# Substitution analysis of a nanobody against a DUF370 domain-containing protein

A phenylalanine on a helix, with an arginine one turn away, marks the site addressed here on the DUF370 domain-containing protein from Thermoactinomycetaceae. The binder is a 113-residue nanobody (VHH). All structures and effects described below are computational predictions, and none has been confirmed by experiment.

Target sequence: MFVHLGGNKMIRTRDVIAILDASSPHIFPFVDRARREGRYVVIAPRDVKSIIVTDTLVYASPISSHTLMKRASEGPDRLLRSRRLPGSDQESRE

Starting nanobody sequence: DVQLQASGGGSVQAGGSLRLSCVASQNISSFFWMGWYRQVPGSQRERVALILDEPILLAGSVEGRFTISRDNAKNSIYLQMNNLKPEDSAVYYCRAALNSAYWGQGTQVTVSS

The two are predicted to dock like this:
Amino acid sequence: MFVHLGGNKMIRTRDVIAILDASSPHIFPFVDRARREGRYVVIAPRDVKSIIVTDTLVYASPISSHTLMKRASEGPDRLLRSRRLPGSDQESRE
Amino acid sequence: DVQLQASGGGSVQAGGSLRLSCVASQNISSFFWMGWYRQVPGSQRERVALILDEPILLAGSVEGRFTISRDNAKNSIYLQMNNLKPEDSAVYYCRAALNSAYWGQGTQVTVSS
Repeated sequence: MFVHLGGNKMIRTRDVIAILDASSPHIFPFVDRARREGRYVVIAPRDVKSIIVTDTLVYASPISSHTLMKRASEGPDRLLRSRRLPGSDQESRE
Repeated sequence: DVQLQASGGGSVQAGGSLRLSCVASQNISSFFWMGWYRQVPGSQRERVALILDEPILLAGSVEGRFTISRDNAKNSIYLQMNNLKPEDSAVYYCRAALNSAYWGQGTQVTVSS
């Protein structure tokens, strides 16, 4: 089963480790590291809405994390998702 | 070749706690990400927790109960599991990505009512 990331890019659903909201500030150091290590793949040059983490590559997609989670889901709790990114990560709000 | 050794499983009553450890054969600061997965017989492995540079994701069913952390000096990540439920019973595996993704051997967690 495949998920479409935009711009003719498709990847296997099983290869998706996480789908992150691109506007979440706490992921910025991870994205910077992915760029430095040559792991960052831009699907579209503007309007990045989500970051898709796989085993070795990170994709910057113009499609929202909510939409991609629905496309990738075989069931509602099969993928990890970033709800929000507090300073403390012990507690999560719904 | 990356080797991952998971340990810390065992039997516990519901409401109890366990701490799983995963020791890597290499410096974990070089890994792209690490995480914990679990599997009950007859099901596929499911993602439980993911750590990048910081803890980033928890499965919805374990939020508020489980915490993932790392200790670079010991080349280890941990899964602190509190308020355990019978549904948490599974074989737990650690996974890490460097140039590809690697699996550790499983450690059994059994939670009795």

Residues are numbered sequentially along each chain, without an antibody numbering scheme. Each step alters the best design so far, called the parent.

At the start, the binder's Phe32 (CDR1) and Leu52 (CDR2) lie against target Phe30. Target Arg33 hydrogen-bonds to the CDR1 backbone and forms a salt bridge with binder Asp53. Target Ile17 meets the binder's Trp33, Arg47 and Leu50, and target Asp55 meets its Trp33, Arg95 and Ala101.

## 1. p.Arg95Ser

With p.Arg95Ser in CDR3, the predicted hold of the binder on the target is essentially unchanged. Serine is too short and lacks the charge to keep the arginine's salt bridge with target Asp55, and it finds no lasting partner. The pose shifts: target Arg33 gains hydrogen bonds to the backbone of binder Phe32 and Leu52, while losing the one to Ser30. The salt bridge appears dispensable here, perhaps because the rearrangement compensates. The starting design remains the parent.

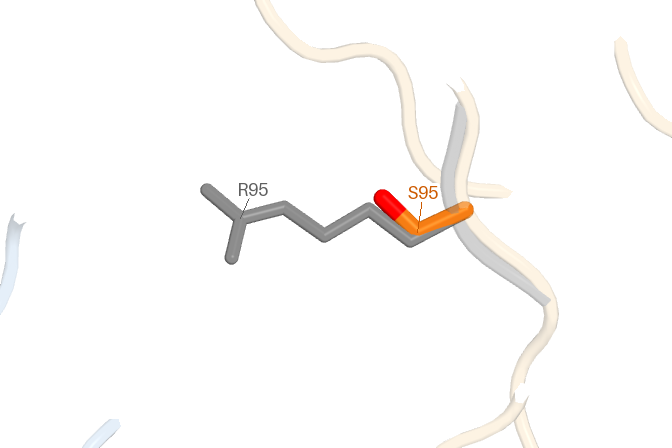
Close-up of p.Arg95Ser with the old binder laid onto the new pose, old side chain gray and new orange; target residues, blue in the close-ups, are too distant to appear here. Dashes in these pictures mark polar contacts in a single prediction; the description keeps to bonds found in a majority of the models.

## 2. p.Leu50Gln and p.Ala97His

The predicted annotation for p.Leu50Gln (CDR2) with p.Ala97His (CDR3) is strongly affinity-reducing. In the parent, binder Leu50 packs against target Ile17, and Ala97 only grazes target Asp55. The variant cannot be placed reliably on the target, so its contacts are unknown. A polar amide on a hydrophobic surface and a bulky ring in place of a methyl group are both plausible causes. Neither substitution is kept.

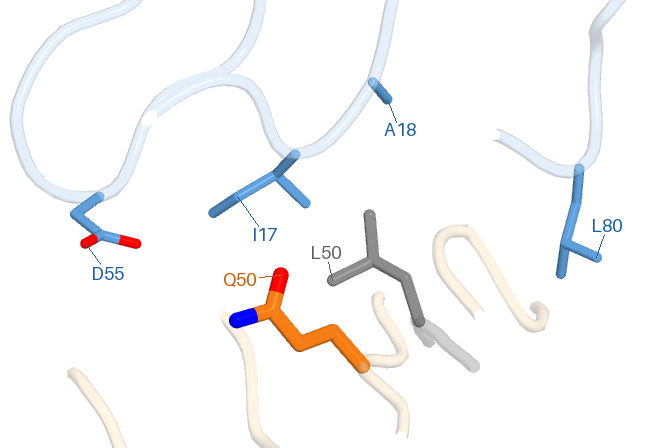
Close-up of p.Leu50Gln with target Ile17, Ala18, Asp55 and Leu80.

## 3. p.Pro55Leu and p.Ser100Gly

Under p.Pro55Leu (CDR2) and p.Ser100Gly (CDR3), the interface is predicted to become stronger. The binder's proline has no persistent target contact, whereas leucine reaches the helical target residues His26 and Ile27. Binder position 100 brushes target Thr56 as either serine or glycine. The pose shifts, bringing binder Leu52 onto target Val53 and binder Asp53 against target Arg33.

New hydrophobic packing by the leucine is an attractive explanation, but neither substitution is tested alone, so the gain belongs to the pair. This variant becomes the parent.

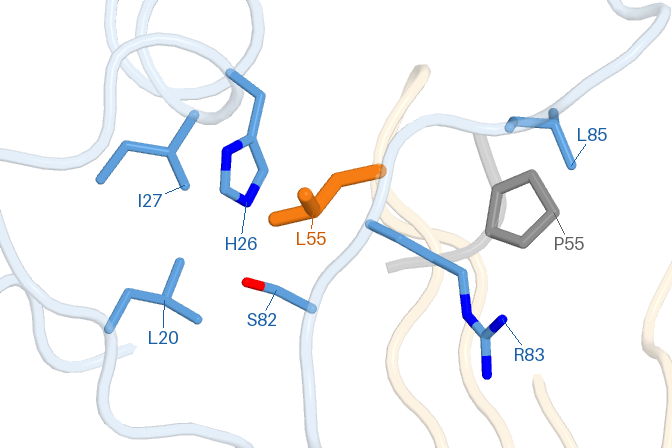
Close-up of p.Pro55Leu, with the old binder laid onto the new pose, among target Leu20, His26, Ile27 and Leu85.

## 4. p.Glu54His

With p.Glu54His installed in CDR2, the nanobody is expected to be an equivalent binder. The glutamate's backbone hydrogen-bonds to that of target Leu85. Histidine instead bonds to the backbone of target His26 and rests on target Pro29 and Phe30. One set of contacts seems to be traded for another of similar value, and the parent is retained.

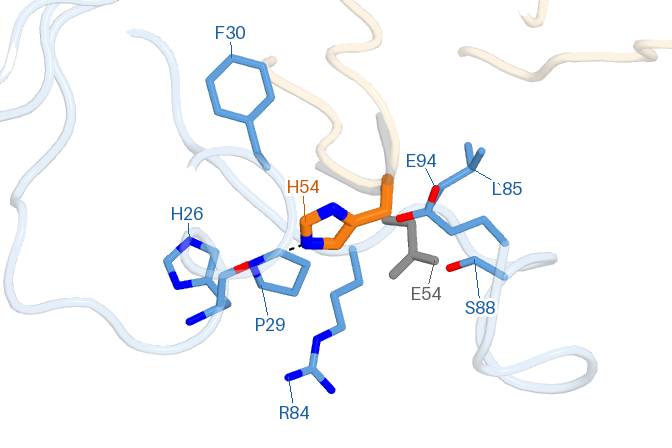
Close-up of p.Glu54His with target His26, Pro29, Phe30 and Leu85.

## 5. p.Phe31Leu and p.Ala101Val

As for p.Phe31Leu (CDR1) with p.Ala101Val (CDR3), the modelled binder ends up binding about as well as before. Binder position 31 engages target Arg33 through its backbone, which leucine does just as phenylalanine does. Valine, like alanine, packs against target Asp55, although binder Trp33 ceases to do so. The substitutions may each be neutral or may cancel. The pair is not carried forward.

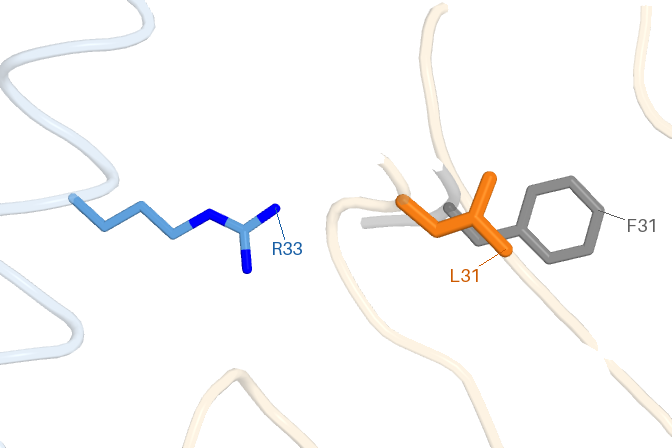
Close-up of p.Phe31Leu with target Arg33.

## 6. p.Phe32Tyr and p.Trp33Phe

With p.Phe32Tyr and p.Trp33Phe in CDR1, the binder's computed hold on the target loosens. Binder Phe32 sits among target Phe30, Arg39, Thr56 and Val58; tyrosine gives up Thr56 and adds a hydrogen bond to Arg39. Binder Trp33 packs on target Ile17 and Asp55 and hydrogen-bonds to the Asp55 backbone. Phenylalanine, which has no side-chain donor, keeps only Ile17.

Binder Asp53 also loses its salt bridge with target Arg33, and binder Leu55 leaves target Ile27. These losses may outweigh the new bond, though neither substitution can be blamed alone. The parent stands.

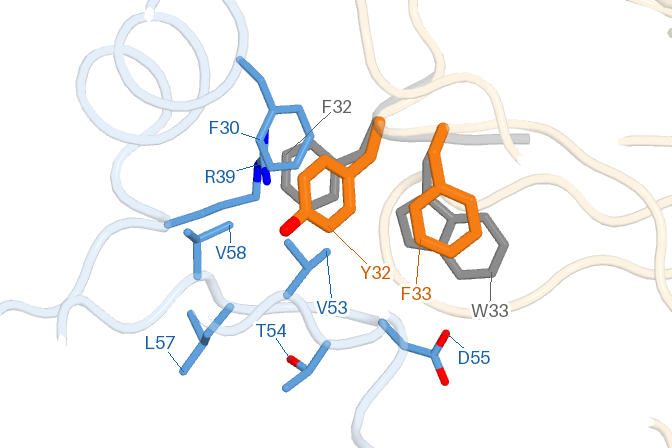
Close-up of p.Phe32Tyr and p.Trp33Phe with target Phe30, Arg39, Asp55 and Val58.

## 7. p.Glu54Tyr

For p.Glu54Tyr, the computed annotation is affinity-neutral. Tyrosine preserves the backbone pairing with target Leu85 and adds packing against Ser88, in a target loop. Neither the lost charge nor the added ring appears to matter much, and the parent is unchanged.

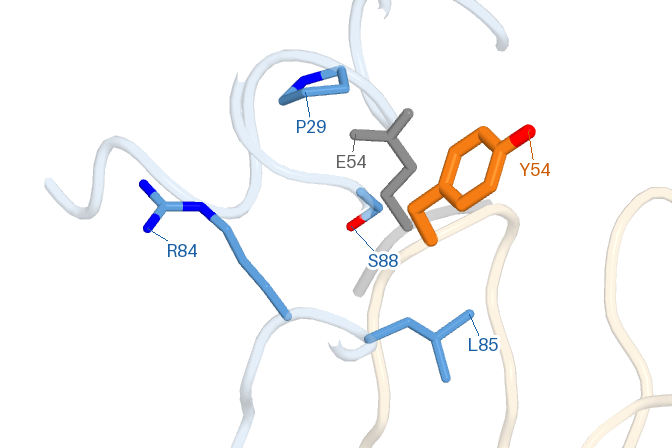
Close-up of p.Glu54Tyr with target Pro29, Arg84, Leu85 and Ser88.

## 8. p.Phe32Met and p.Leu52Met

Under p.Phe32Met and p.Leu52Met, the modelled interface becomes neither stronger nor weaker. Binder Met32 keeps target Phe30 and Thr56, exchanging Arg39 and Val58 for Asp55. Binder Met52 covers target Phe30 and Val53, as leucine does. Binder Trp33 loses its bond to the target Asp55 backbone, while binder Ala97 settles against that residue. Flexible, nonpolar methionines seem adequate on both sides of target Phe30, but with no advantage they are not adopted.

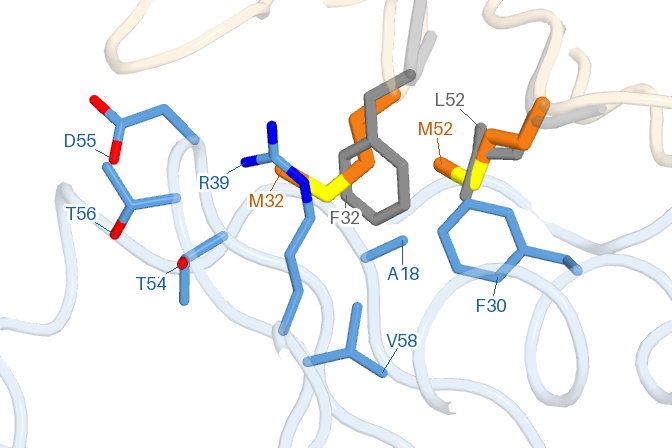
Close-up of p.Phe32Met and p.Leu52Met with target Phe30, Arg39, Asp55, Thr56 and Val58.

## 9. p.Leu52Val

With p.Leu52Val installed, the nanobody is predicted to be an inferior binder. The shorter side chain still meets target Phe30 but no longer reaches target Val53. Binder Phe32 also loses target Thr56, and binder Arg47 loses a hydrogen bond to the target Ile17 backbone. Because leucine and methionine both span Phe30 and Val53, reach is probably what valine lacks. The parent keeps Leu52.

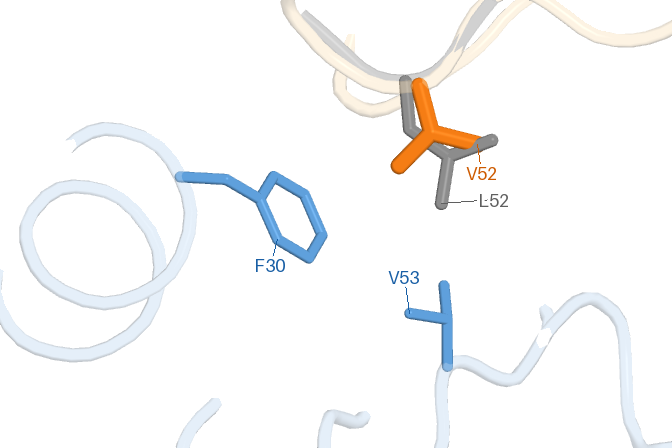
Close-up of p.Leu52Val with target Phe30 and Val53.

## 10. p.Phe32Arg

As for p.Phe32Arg, the binder ends up with worse predicted binding. Arginine abandons the ring's packing on target Phe30, Thr56 and Val58. It hydrogen-bonds to the target Asp55 backbone but places its positive charge beside target Arg39. Binder Trp33 loses its contacts with target Asp55, and the backbone of binder Leu98 loses its bond to target Arg39. Charge repulsion and lost nonpolar packing are the likely costs, and the substitution is discarded.

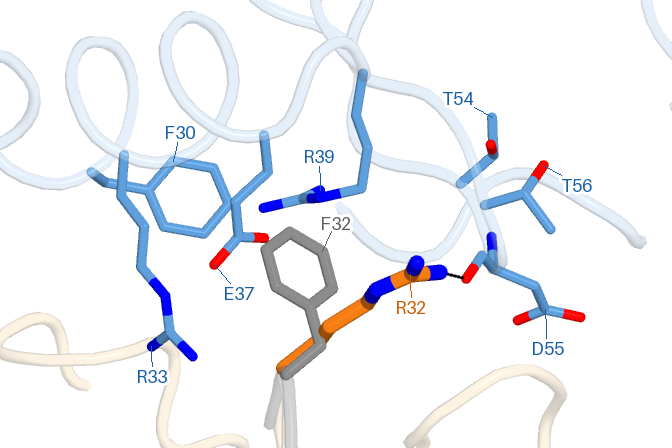
Close-up of p.Phe32Arg with target Phe30, Arg39, Asp55 and Thr56.

## 11. p.Ala97Ser

With p.Ala97Ser, the binder's hold on the target is expected to stay about the same. Alanine makes only marginal contact with target Asp55, while serine hydrogen-bonds to its backbone. Such a bond may do little more than replace one with water. The parent keeps alanine.

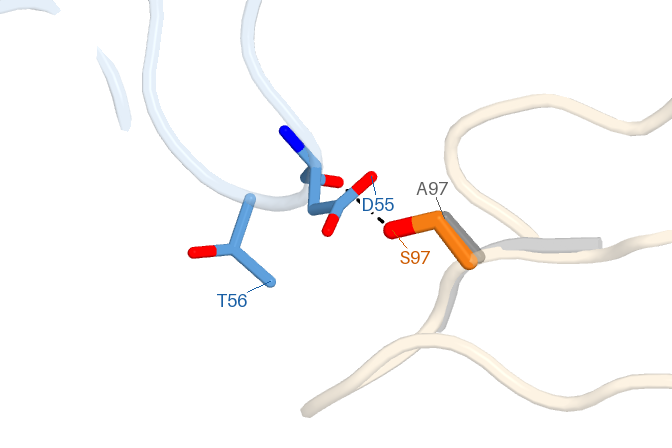
Close-up of p.Ala97Ser with target Asp55 and Thr56.

## 12. p.Glu54Leu

The annotation predicted for p.Glu54Leu is affinity-neutral. Leucine retains the backbone pairing with target Leu85 and adds nothing further. Glutamate, histidine, tyrosine and leucine all fare alike, suggesting that this binder side chain contributes little overall. The parent is retained.

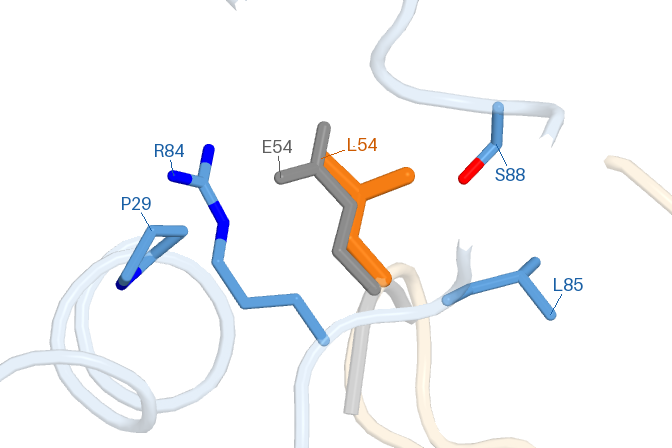
Close-up of p.Glu54Leu with target Pro29, Arg84, Leu85 and Ser88.

## 13. p.Trp33Tyr

Under p.Trp33Tyr, the interface is computed to be neither stronger nor weaker. Tyrosine keeps the packing on target Ile17 and hydrogen-bonds to target Asp55 itself, where tryptophan uses its backbone. Nearby contacts reshuffle, with binder Arg47 exchanging the backbone of target Ile17 for that of Arg14. An aromatic ring bearing a donor seems sufficient. This fits step 6, where phenylalanine lacks a donor, without proving the cause there. Trp33 stays in the parent.

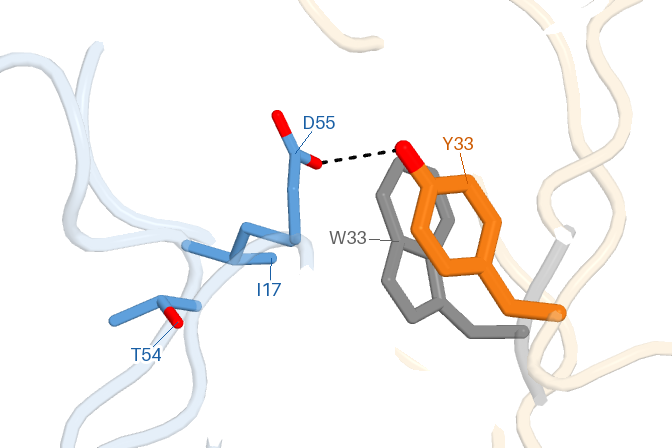
Close-up of p.Trp33Tyr with target Ile17, Thr54 and Asp55.

## 14. p.Leu52Gly and p.Leu55Phe

With p.Leu52Gly and p.Leu55Phe installed, the nanobody is expected to be a far inferior binder. Glycine forfeits the leucine's contacts with target Phe30 and Val53. Binder Phe55 keeps target His26 and trades Ile27 for Leu20 and Phe30. The pose shifts, and binder Phe32 again loses target Thr56. Given the result with valine, emptying binder position 52 probably contributes, although the effect of Phe55 alone is unknown. Both substitutions are dropped.

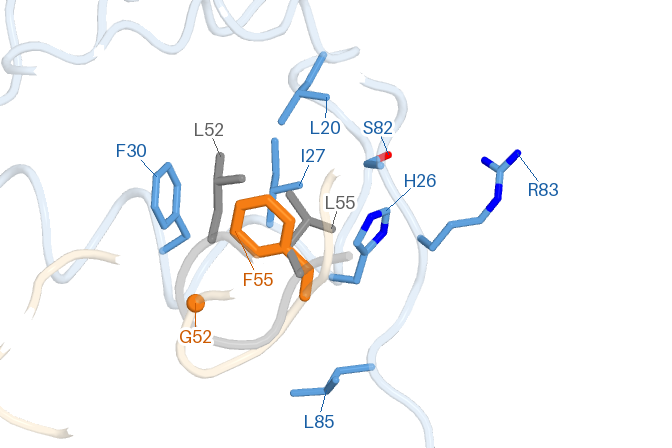
Close-up of p.Leu55Phe and p.Leu52Gly with target Leu20, His26, Ile27 and Phe30.

## 15. p.Leu50Asp

As for p.Leu50Asp, the binder is predicted to end up binding much worse. In this parent, binder Leu50 packs on target Leu80, whereas aspartate scarcely reaches Leu80 or Ile17. Binder Arg47 also loses its bond to the target Ile17 backbone. A carboxylate is costly to strip of water, and these aliphatic neighbors offer no compensating partner. That probably explains the loss and is consistent with the glutamine of step 2. The parent keeps Leu50.

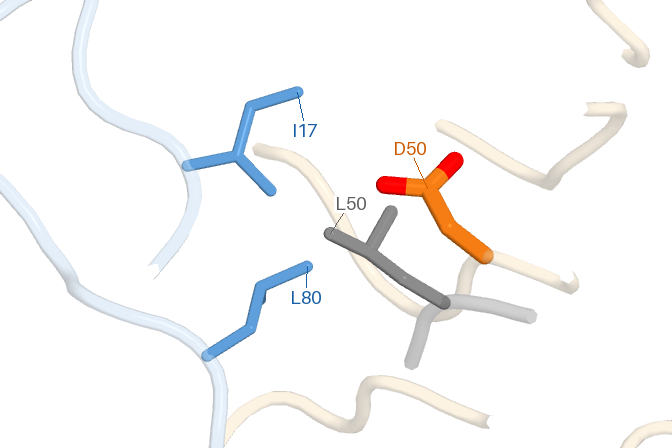
Close-up of p.Leu50Asp with target Ile17 and Leu80.

## 16. p.Phe31Leu

With p.Phe31Leu alone, the predicted hold of the binder on the target tightens. The backbone bond to target Arg33 persists. Binder Ala97 replaces Ala101 against target Asp55, and binder Trp33 loses its bond to the Asp55 backbone. These contacts do not explain the gain, which may be indirect. Comparison with step 5 suggests that p.Ala101Val masks the benefit there. This variant becomes the parent.

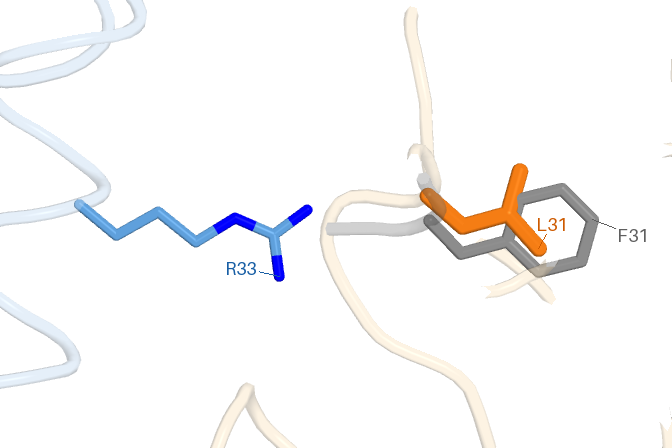
Close-up of p.Phe31Leu with target Arg33.

## 17. p.Leu50Phe and p.Arg95Glu

For p.Leu50Phe with p.Arg95Glu, the computed annotation is strongly affinity-reducing. Binder Phe50 keeps the leucine's contact with target Leu80 and adds Ile17. Binder Glu95 loses the salt bridge with target Asp55 and makes no stable contact. Binder Arg47 now pairs with Asp55 and loses the target Ile17 backbone, while binder Trp33 loses its bond to the target Thr54 backbone.

Serine is tolerated at binder position 95 in step 1, so the missing salt bridge alone is an unlikely explanation. Repulsion from target Asp55, crowding by the phenylalanine, or both could be responsible. The parent is retained.

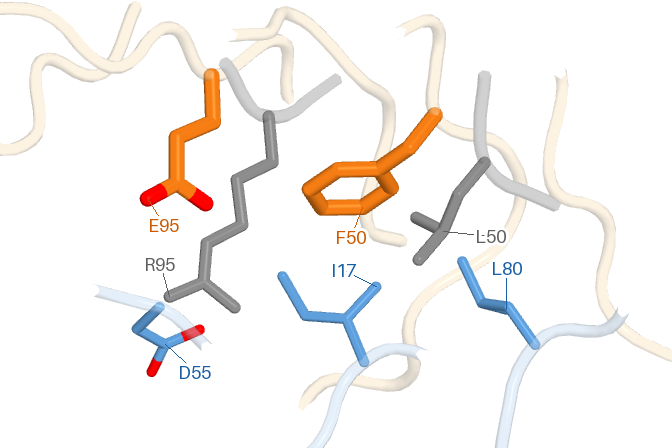
Close-up of p.Leu50Phe and p.Arg95Glu with target Ile17, Asp55 and Leu80.

## Final design and requirements of the site

The best design is that of step 16, carrying p.Phe31Leu, p.Pro55Leu and p.Ser100Gly. It is predicted to bind far better than the starting nanobody, with moderate confidence in the modelled interface.

Final sequence: DVQLQASGGGSVQAGGSLRLSCVASQNISSLFWMGWYRQVPGSQRERVALILDELILLAGSVEGRFTISRDNAKNSIYLQMNNLKPEDSAVYYCRAALNGAYWGQGTQVTVSS

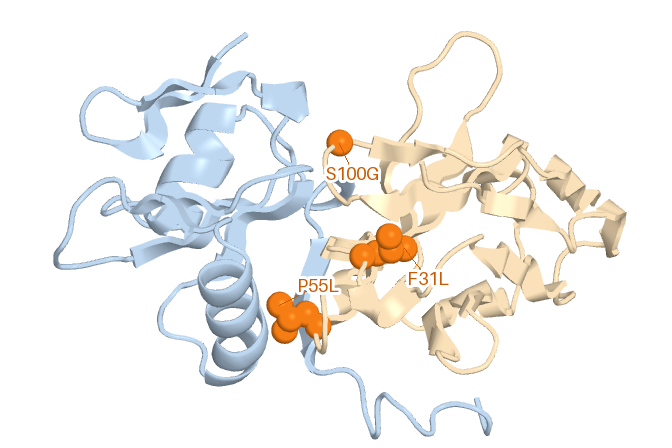
The final complex, with the target pale blue, the binder pale orange and side chains that differ from the start as orange spheres.

The predictions favor a nonpolar core in the binder. Position 32 suits phenylalanine against target Phe30, and position 52 needs the reach to span target Phe30 and Val53; methionines at both are tolerated. Leucine is preferred at position 50, beside target Ile17 and Leu80. Leucine at 55, against target His26 and Ile27, is favored together with glycine at 100, and leucine is favored over phenylalanine at 31.

Around this core, binder position 33 suits an aromatic donor, tryptophan or tyrosine. The final model also has binder Asp53 paired with target Arg33, binder Arg47 bonded to the target backbone, and CDR2 backbone bonds along target Arg81, Arg83 and Leu85. Binder position 54 is permissive, and serine is tolerated at 95 and 97.

The predictions argue against a short side chain at binder position 52, a positive charge at 32 beside target Arg39, and aspartate at 50. Glutamine or phenylalanine at 50, histidine at 97 and glutamate at 95 are also suspect, although each is seen only alongside another substitution.